# Designing a minibinder against a polymerase beta nucleotidyltransferase domain

The target is a polymerase beta nucleotidyltransferase domain-containing protein from Bacteroidota.

Target sequence: MKYGYPKDKSLKSLFLQVKIKAMLHNDIQKFLPDIKILLMRHKIKEAYVFGSAITRDFTDTSDIDLIVNLQDNIDPVEAGGHLWDLQEELEDLFKRHIDLITERSLKNPYFIEEINRTKVRIYG

Starting binder, the first template: QKYDIYPGYFNKKGNSYVFILEDEKKGEKYEFVIKNGKAYYIPGKNIIELTKEEFIELLEKIVEEQRQ

Co-folded model of the target and the binder:
């Protein structure tokens, strides 16, 4: 059935998971459970993939671009440690370079608009 | 107290990003380039290479000074 989103949370979650599979390269999709564990462990409230990983240009050597937003009111020292460890753990998981940024770090309004139009939510 | 992480502008081709600790009360920013398992703190003309432990210790000192 292709009409409307179901109102039940279980079915809505399933439709979202199908959308994620259609938009993300398989090399990223296969690690989603592991990524979610790492994100939760490091107090991330939401995360997105953007850049080449959501396009046909993605290759075995492409970087993976992630936006992560920490939970509110995390102590700054704790944040530094979490982000350091998260980057290392994601690079170890993917065996690739990870470009890890926060939404607060984005300053160019045209880049922000492009990212917001194309990014894919993977957590939160 | 606020903080942000940016990808290293000069290091998007490598494994680096910028961590910024911001003290909005004093209008001060502390920027660190994180690259290849090290942090680089650049106050003025000097470049200070830090291990992860030294990076965390410096953040602790900065935050303690901000509370005073």
């Amino acid at each position: 059935m292709k009409y409307g989103y179901p109102k039940d949370k279980s079915l809505k979650s399933l439709f979202l998971q199908v959308k994620i599979k259609a938009m993300l390269h398989n090399d990223i999709q296969k690690f989603l459970p592991d990524i979610k564990i790492l994100l939760m462990r490091h107090k991330i409230k939401e995360a997105y993939v953007f850049g080449s990983a959501i396009t046909r240009d993605f290759t075995d050597t492409s970087d993976i671009d992630l936006i992560v937003n920490l939970q509110d009111n995390i102590d700054p020292v704790e944040a530094g440690g979490h982000l350091w460890d998260l980057q290392e753990e994601l690079e170890d998981l993917f065996k690739r370079h990870i470009d890890l940024i926060t939404e607060r770090s984005l300053k160019n309004p045209y880049f922000i608009e492009e990212i917001n139009r194309t990014k894919v939510r993977i957590y939160g | 107290q606020k903080y942000d992480i940016y990808p290293g502008y000069f290091n998007k081709k490598g494994n680096s990003y910028v961590f910024i600790l911001e003290d909005e009360k004093k209008g001060e920013k502390y920027e660190f380039v994180i690259k290849n398992g090290k942090a680089y703190y650049i106050p003025g003309k000097n470049i200070i290479e830090l291990t992860k432990e030294e990076f965390i210790e410096l953040l602790e000192k900065i935050v303690e000074e901000q509370r005073q």

All structures and binding changes here are computed from predicted interfaces rather than measured.

## Around target P76

Problem: Binder V63, on the helix, packs against target P76 and V77. Determine whether predicted binding rises after V63E.

Solution: No, it falls sharply, and the model cannot place the variant with confidence. A charged carboxylate probably suits these nonpolar side chains poorly.

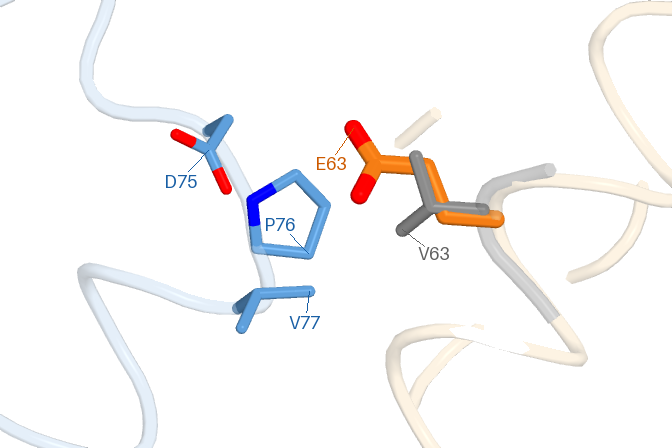
V63E, with the old side chain in gray, the new one in orange, and target D75, P76 and V77 in blue. Dashes in these pictures mark polar contacts in a single prediction; the text counts only contacts that most of the models share.

Problem: Binder K2, in a loop, has no lasting target contact, while Y3, on the first strand, rests on target P76. Would K2P/Y3Q make binding worse or better?

Solution: Worse, by prediction. Neither new residue holds a contact. Losing the aromatic ring against P76 is a plausible cause, though the new proline may contribute.

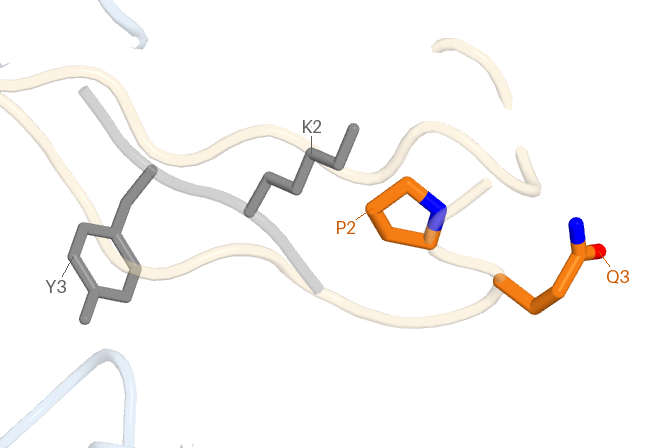
K2P/Y3Q, with the old binder laid onto the new pose.

## The strands facing target L83 and T102

Problem: Binder P7, on the first strand, grazes target S105; P43, on the fourth, has no steady target partner. Is P7A/P43D a good or bad idea for binding?

Solution: A good idea: predicted affinity rises, and this variant becomes the template. The A7 backbone hydrogen-bonds to target T102 and S105, including a backbone pairing with T102, and binder Y9 gains contact with target Q87. Alanine has the amide hydrogen that proline lacks, which may permit the pairing. D43 makes no lasting contact, but its share cannot be separated.

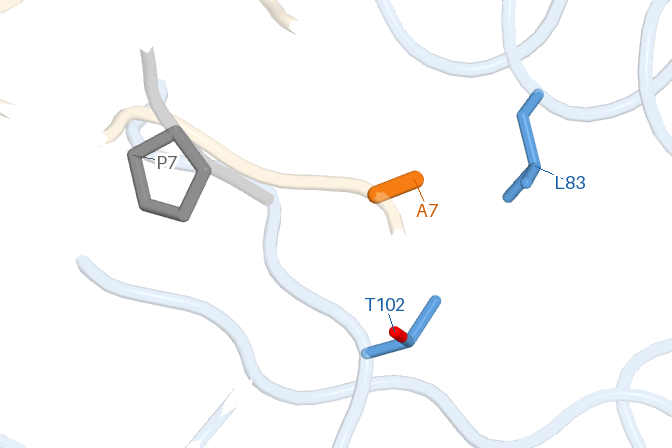
P7A near target L83 and T102, with the old binder laid onto the new pose.

Problem: Binder F19, on the second strand, lies against G80 and L83 of a target helix. Is F19L bad news for binding?

Solution: No, good news: predicted binding rises, and F19L joins the template. L19 packs against target L83 and W84. Binder I5, A7 and Y9 gain contacts with target G80, L83 and I101 respectively, although Y9 leaves Q87 and binder Y6 leaves target K107. The smaller leucine may let the first strand settle closer.

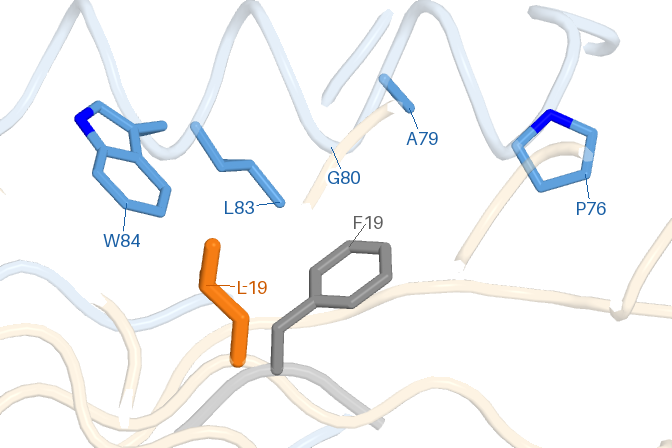
F19L among target P76, A79, G80, L83 and W84.

Problem: Binder G8, on the first strand, only brushes target L100, I101 and S105. Determine whether predicted binding rises after G8E.

Solution: No, it drops steeply, leaving no reliable pose. Glutamate probably brings bulk and charge where the strand runs close to the target.

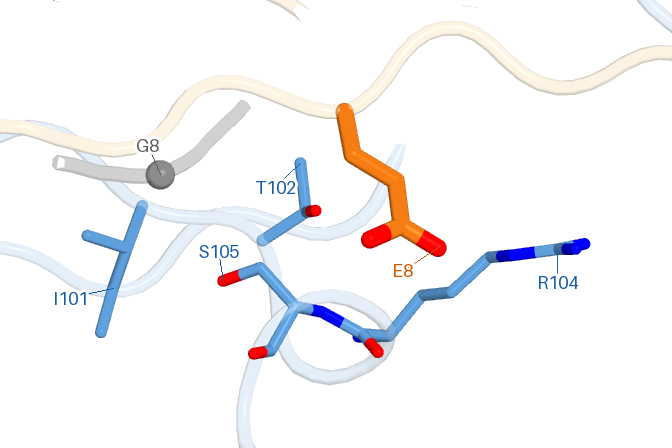
G8E laid onto the template's pose, beside target I101, T102, R104 and S105.

Problem: Suppose the same lightly touching glycine becomes aromatic. Would G8Y make binding worse or better?

Solution: Worse, the model predicts. Y8 finds no steady partner, and binder A7 loses target L83. The site may favor having no side chain, although size alone cannot explain why tyrosine costs less than glutamate.

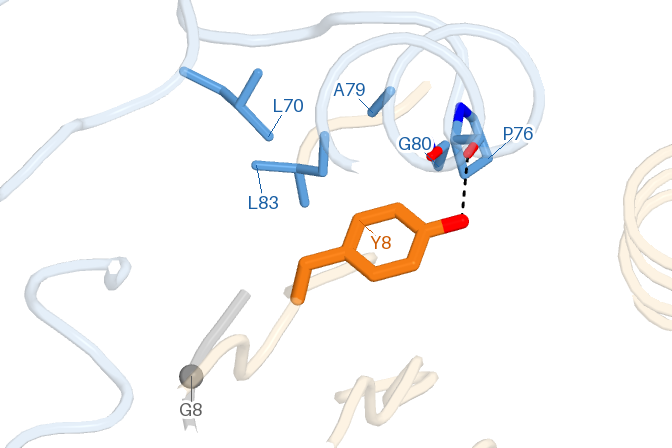
G8Y with target L70, P76, A79, G80 and L83, the old binder laid onto the new pose.

## Around target W84

Problem: Binder K38, on the fourth strand, skims target W84; L50, on the fifth, has no stable target contact. Is K38R/L50M a good or bad idea?

Solution: Neither, really. Predicted binding holds steady, and the template stays. R38 still skims W84 and M50 engages nothing, so these conservative substitutions probably sit too far out to matter.

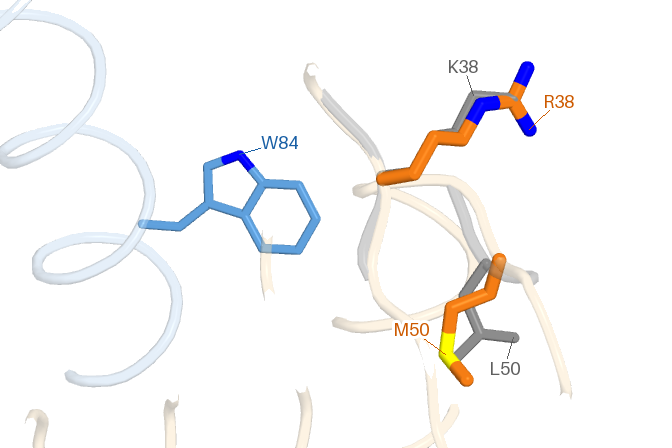
K38R/L50M with target W84.

Problem: Binder I34, on the third strand, packs against target W84. Is I34M bad news for binding?

Solution: Yes, predicted binding suffers badly. M34 still meets W84 and binder F55 gains target G80, but binder A7 and Y17 lose their hold on target L83, including Y17's hydrogen bond. Branched isoleucine may set a fit that flexible methionine cannot maintain.

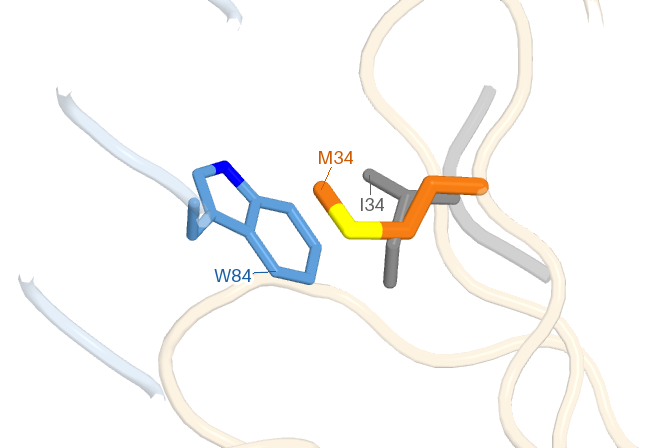
I34M beside target W84.

Problem: Binder K38 offers a charged side chain at the fringe of target W84. Determine whether predicted binding rises after K38L.

Solution: No, it stays flat, and the template keeps lysine. L38 hardly reaches W84. Binder Y9 gains target F111, while binder A7 and Y17 lose target L83. Those same losses accompany I34M, so they alone do not explain its large drop.

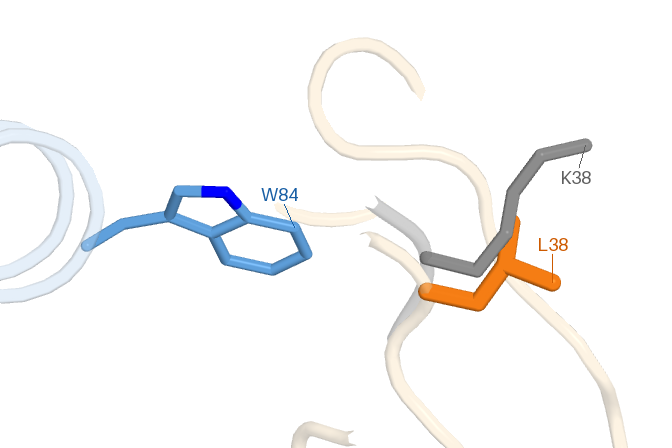
K38L beside target W84.

Problem: Binder L19 contacts target L83 and W84, and L59, on the binder helix, contacts target V77. Would L19M/L59I make binding worse or better?

Solution: Much worse, by prediction. Both new residues keep those partners, but packing is lost between binder D4 and target R104, and between binder A7 and Y17 and target L83. Shape seems to matter beyond hydrophobicity, though either substitution could be responsible.

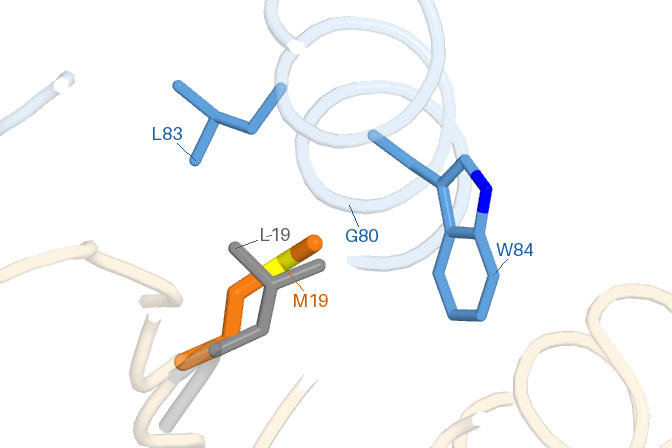
L19M with target G80, L83 and W84.

Problem: Binder A7 touches target L83 and hydrogen-bonds to T102 and S105, while binder I34 leans on target W84. Is A7V/I34A a good or bad idea?

Solution: A bad idea; modelled binding drops sharply. V7 keeps alanine's contacts and adds target I101, but A34 no longer holds W84, and binder Y17 loses target L83 and L100. A gap beside W84 is a plausible cause, though crowding by valine is not excluded.

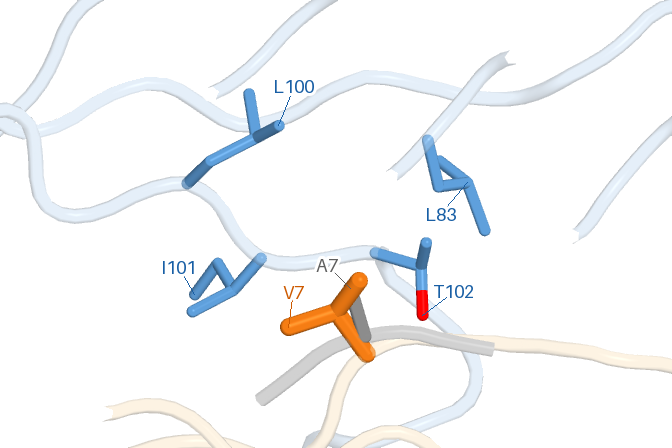
A7V with target L83, L100, I101 and T102.

Problem: Binder F55, on the helix, packs against target W84, whereas binder L50 has no regular target partner. Is L50R/F55Y bad news for binding?

Solution: Yes, predicted binding suffers greatly, and no dependable pose emerges. Tyrosine may bury a hydroxyl without a hydrogen-bond partner, or arginine may disturb the binder's own fold.

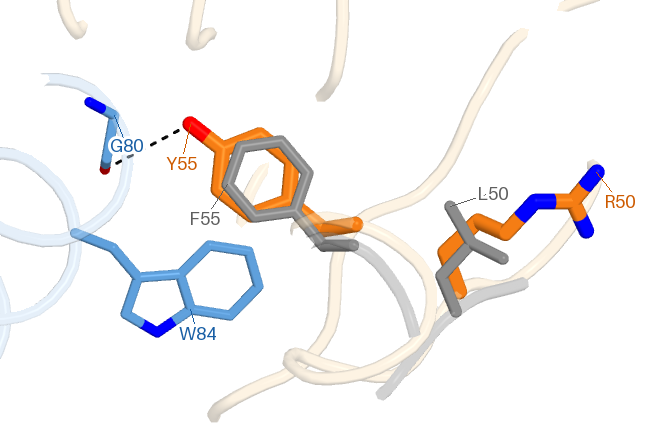
L50R/F55Y with target G80 and W84.

Problem: K52, on the binder helix, lies along target W84 and forms a salt bridge with target D85. Determine whether predicted binding rises after K52F.

Solution: No, it falls steeply, and the binder's placement becomes uncertain. Lysine offers both a nonpolar stem for tryptophan and a positive tip for aspartate. Phenylalanine cannot form the salt bridge, and its rigid ring may fit poorly.

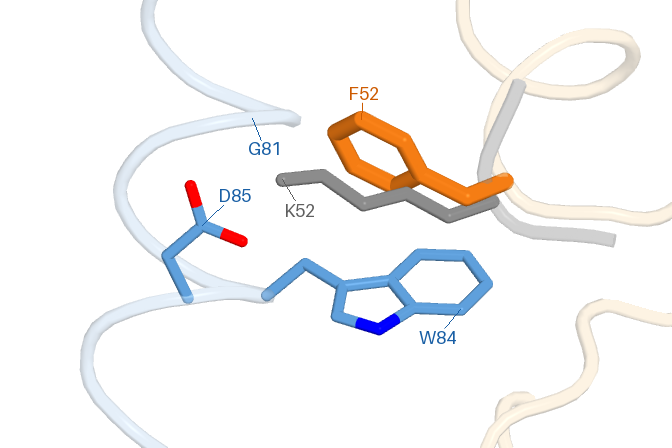
K52F with target G81, W84 and D85.

## The target's H97 loop and the binder's first strand

Problem: Binder N15, on the second strand, hydrogen-bonds through its backbone to target H97; binder E24, in a loop, grazes target R104. Would N15Y/E24W make binding worse or better?

Solution: Far worse, the model predicts. Neither aromatic residue finds a lasting contact, and binder I5, A7 and L19 lose target G80, L83 and W84 respectively. Added bulk at either edge may unsettle the central packing.

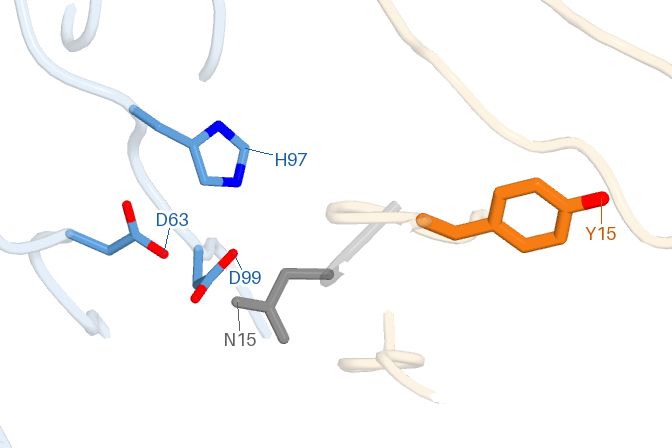
N15Y with target D63, H97 and D99.

Problem: Binder G8 lightly touches target L100, I101 and S105, and binder L59 rests on target V77. Is G8V/L59W a good or bad idea?

Solution: A bad idea; predicted binding drops a long way. The pose shifts: V8 meets target A79, while W59 hydrogen-bonds to the target P76 backbone and covers V77, A79 and G80. Binder D4 loses its salt bridge to target R104. The larger residues may force a poorer arrangement despite their new contacts, consistent with the other substitutions of G8.

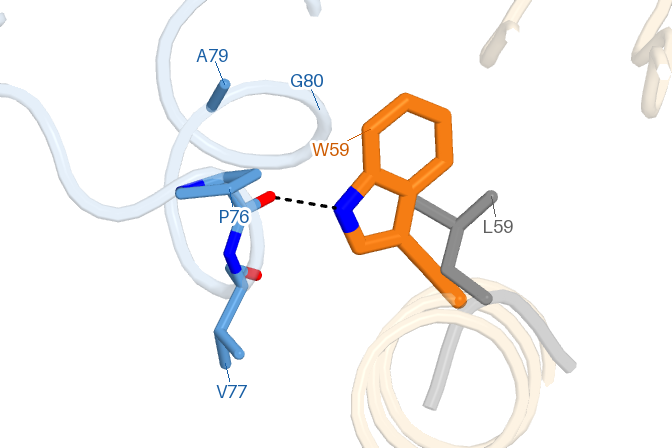
L59W with target P76, V77, A79 and G80.

Problem: Binder A7 hydrogen-bonds to target T102 and S105 and touches L83; binder L19 meets target L83 and W84. Is A7P/L19F bad news for binding?

Solution: Yes, expected binding suffers heavily. The binder shifts, P7 makes only glancing contacts, and F19 returns to target G80 and L83. Binder Y17 finds new hydrogen bonds, but those at position 7 disappear, as does the salt bridge from binder D4 to target R104. This reversal leaves D43 in place, suggesting that P43D alone does not carry the earlier gains.

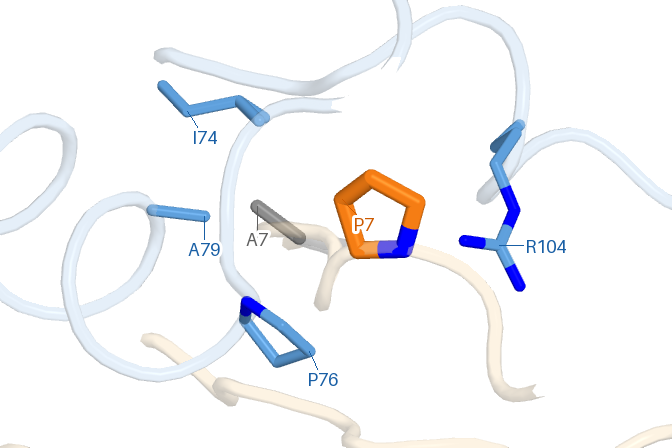
A7P with target I74, P76, A79 and R104, the old binder laid onto the new pose.

## The whole interface

The best design carries P7A/F19L/P43D. It is predicted to bind far better than the start, with a confidently modelled interface.

Final sequence: QKYDIYAGYFNKKGNSYVLILEDEKKGEKYEFVIKNGKAYYIDGKNIIELTKEEFIELLEKIVEEQRQ

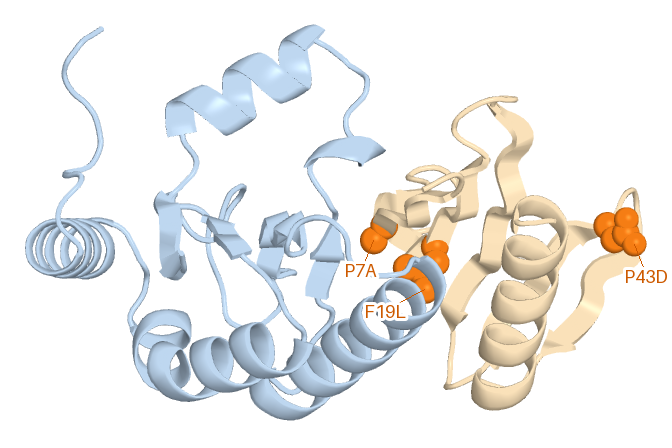
The final complex, with the target pale blue, the binder pale orange and the P7A/F19L/P43D side chains as orange spheres.

The predictions favor a first strand that lies close to the target: alanine at binder position 7, its backbone paired with target T102, and glycine at 8. Around target L83 and W84, they favor closely fitted binder residues, namely leucine at 19 and isoleucine at 34, alongside Y17 and F55, with lysine at 52 reaching target D85.

Target P76 and V77 appear to want nonpolar surfaces, supplied by binder Y3, I5, L59 and V63. Modelled salt bridges join binder D4 and E22 to target R104, and binder R67 to target D75.

Binder position 38 tolerates change without predicted benefit. The predictions argue against proline at 7, a side chain at 8, a negative charge at 63, an aromatic ring in place of K52, and treating similar hydrophobic residues as interchangeable in the packing around target W84.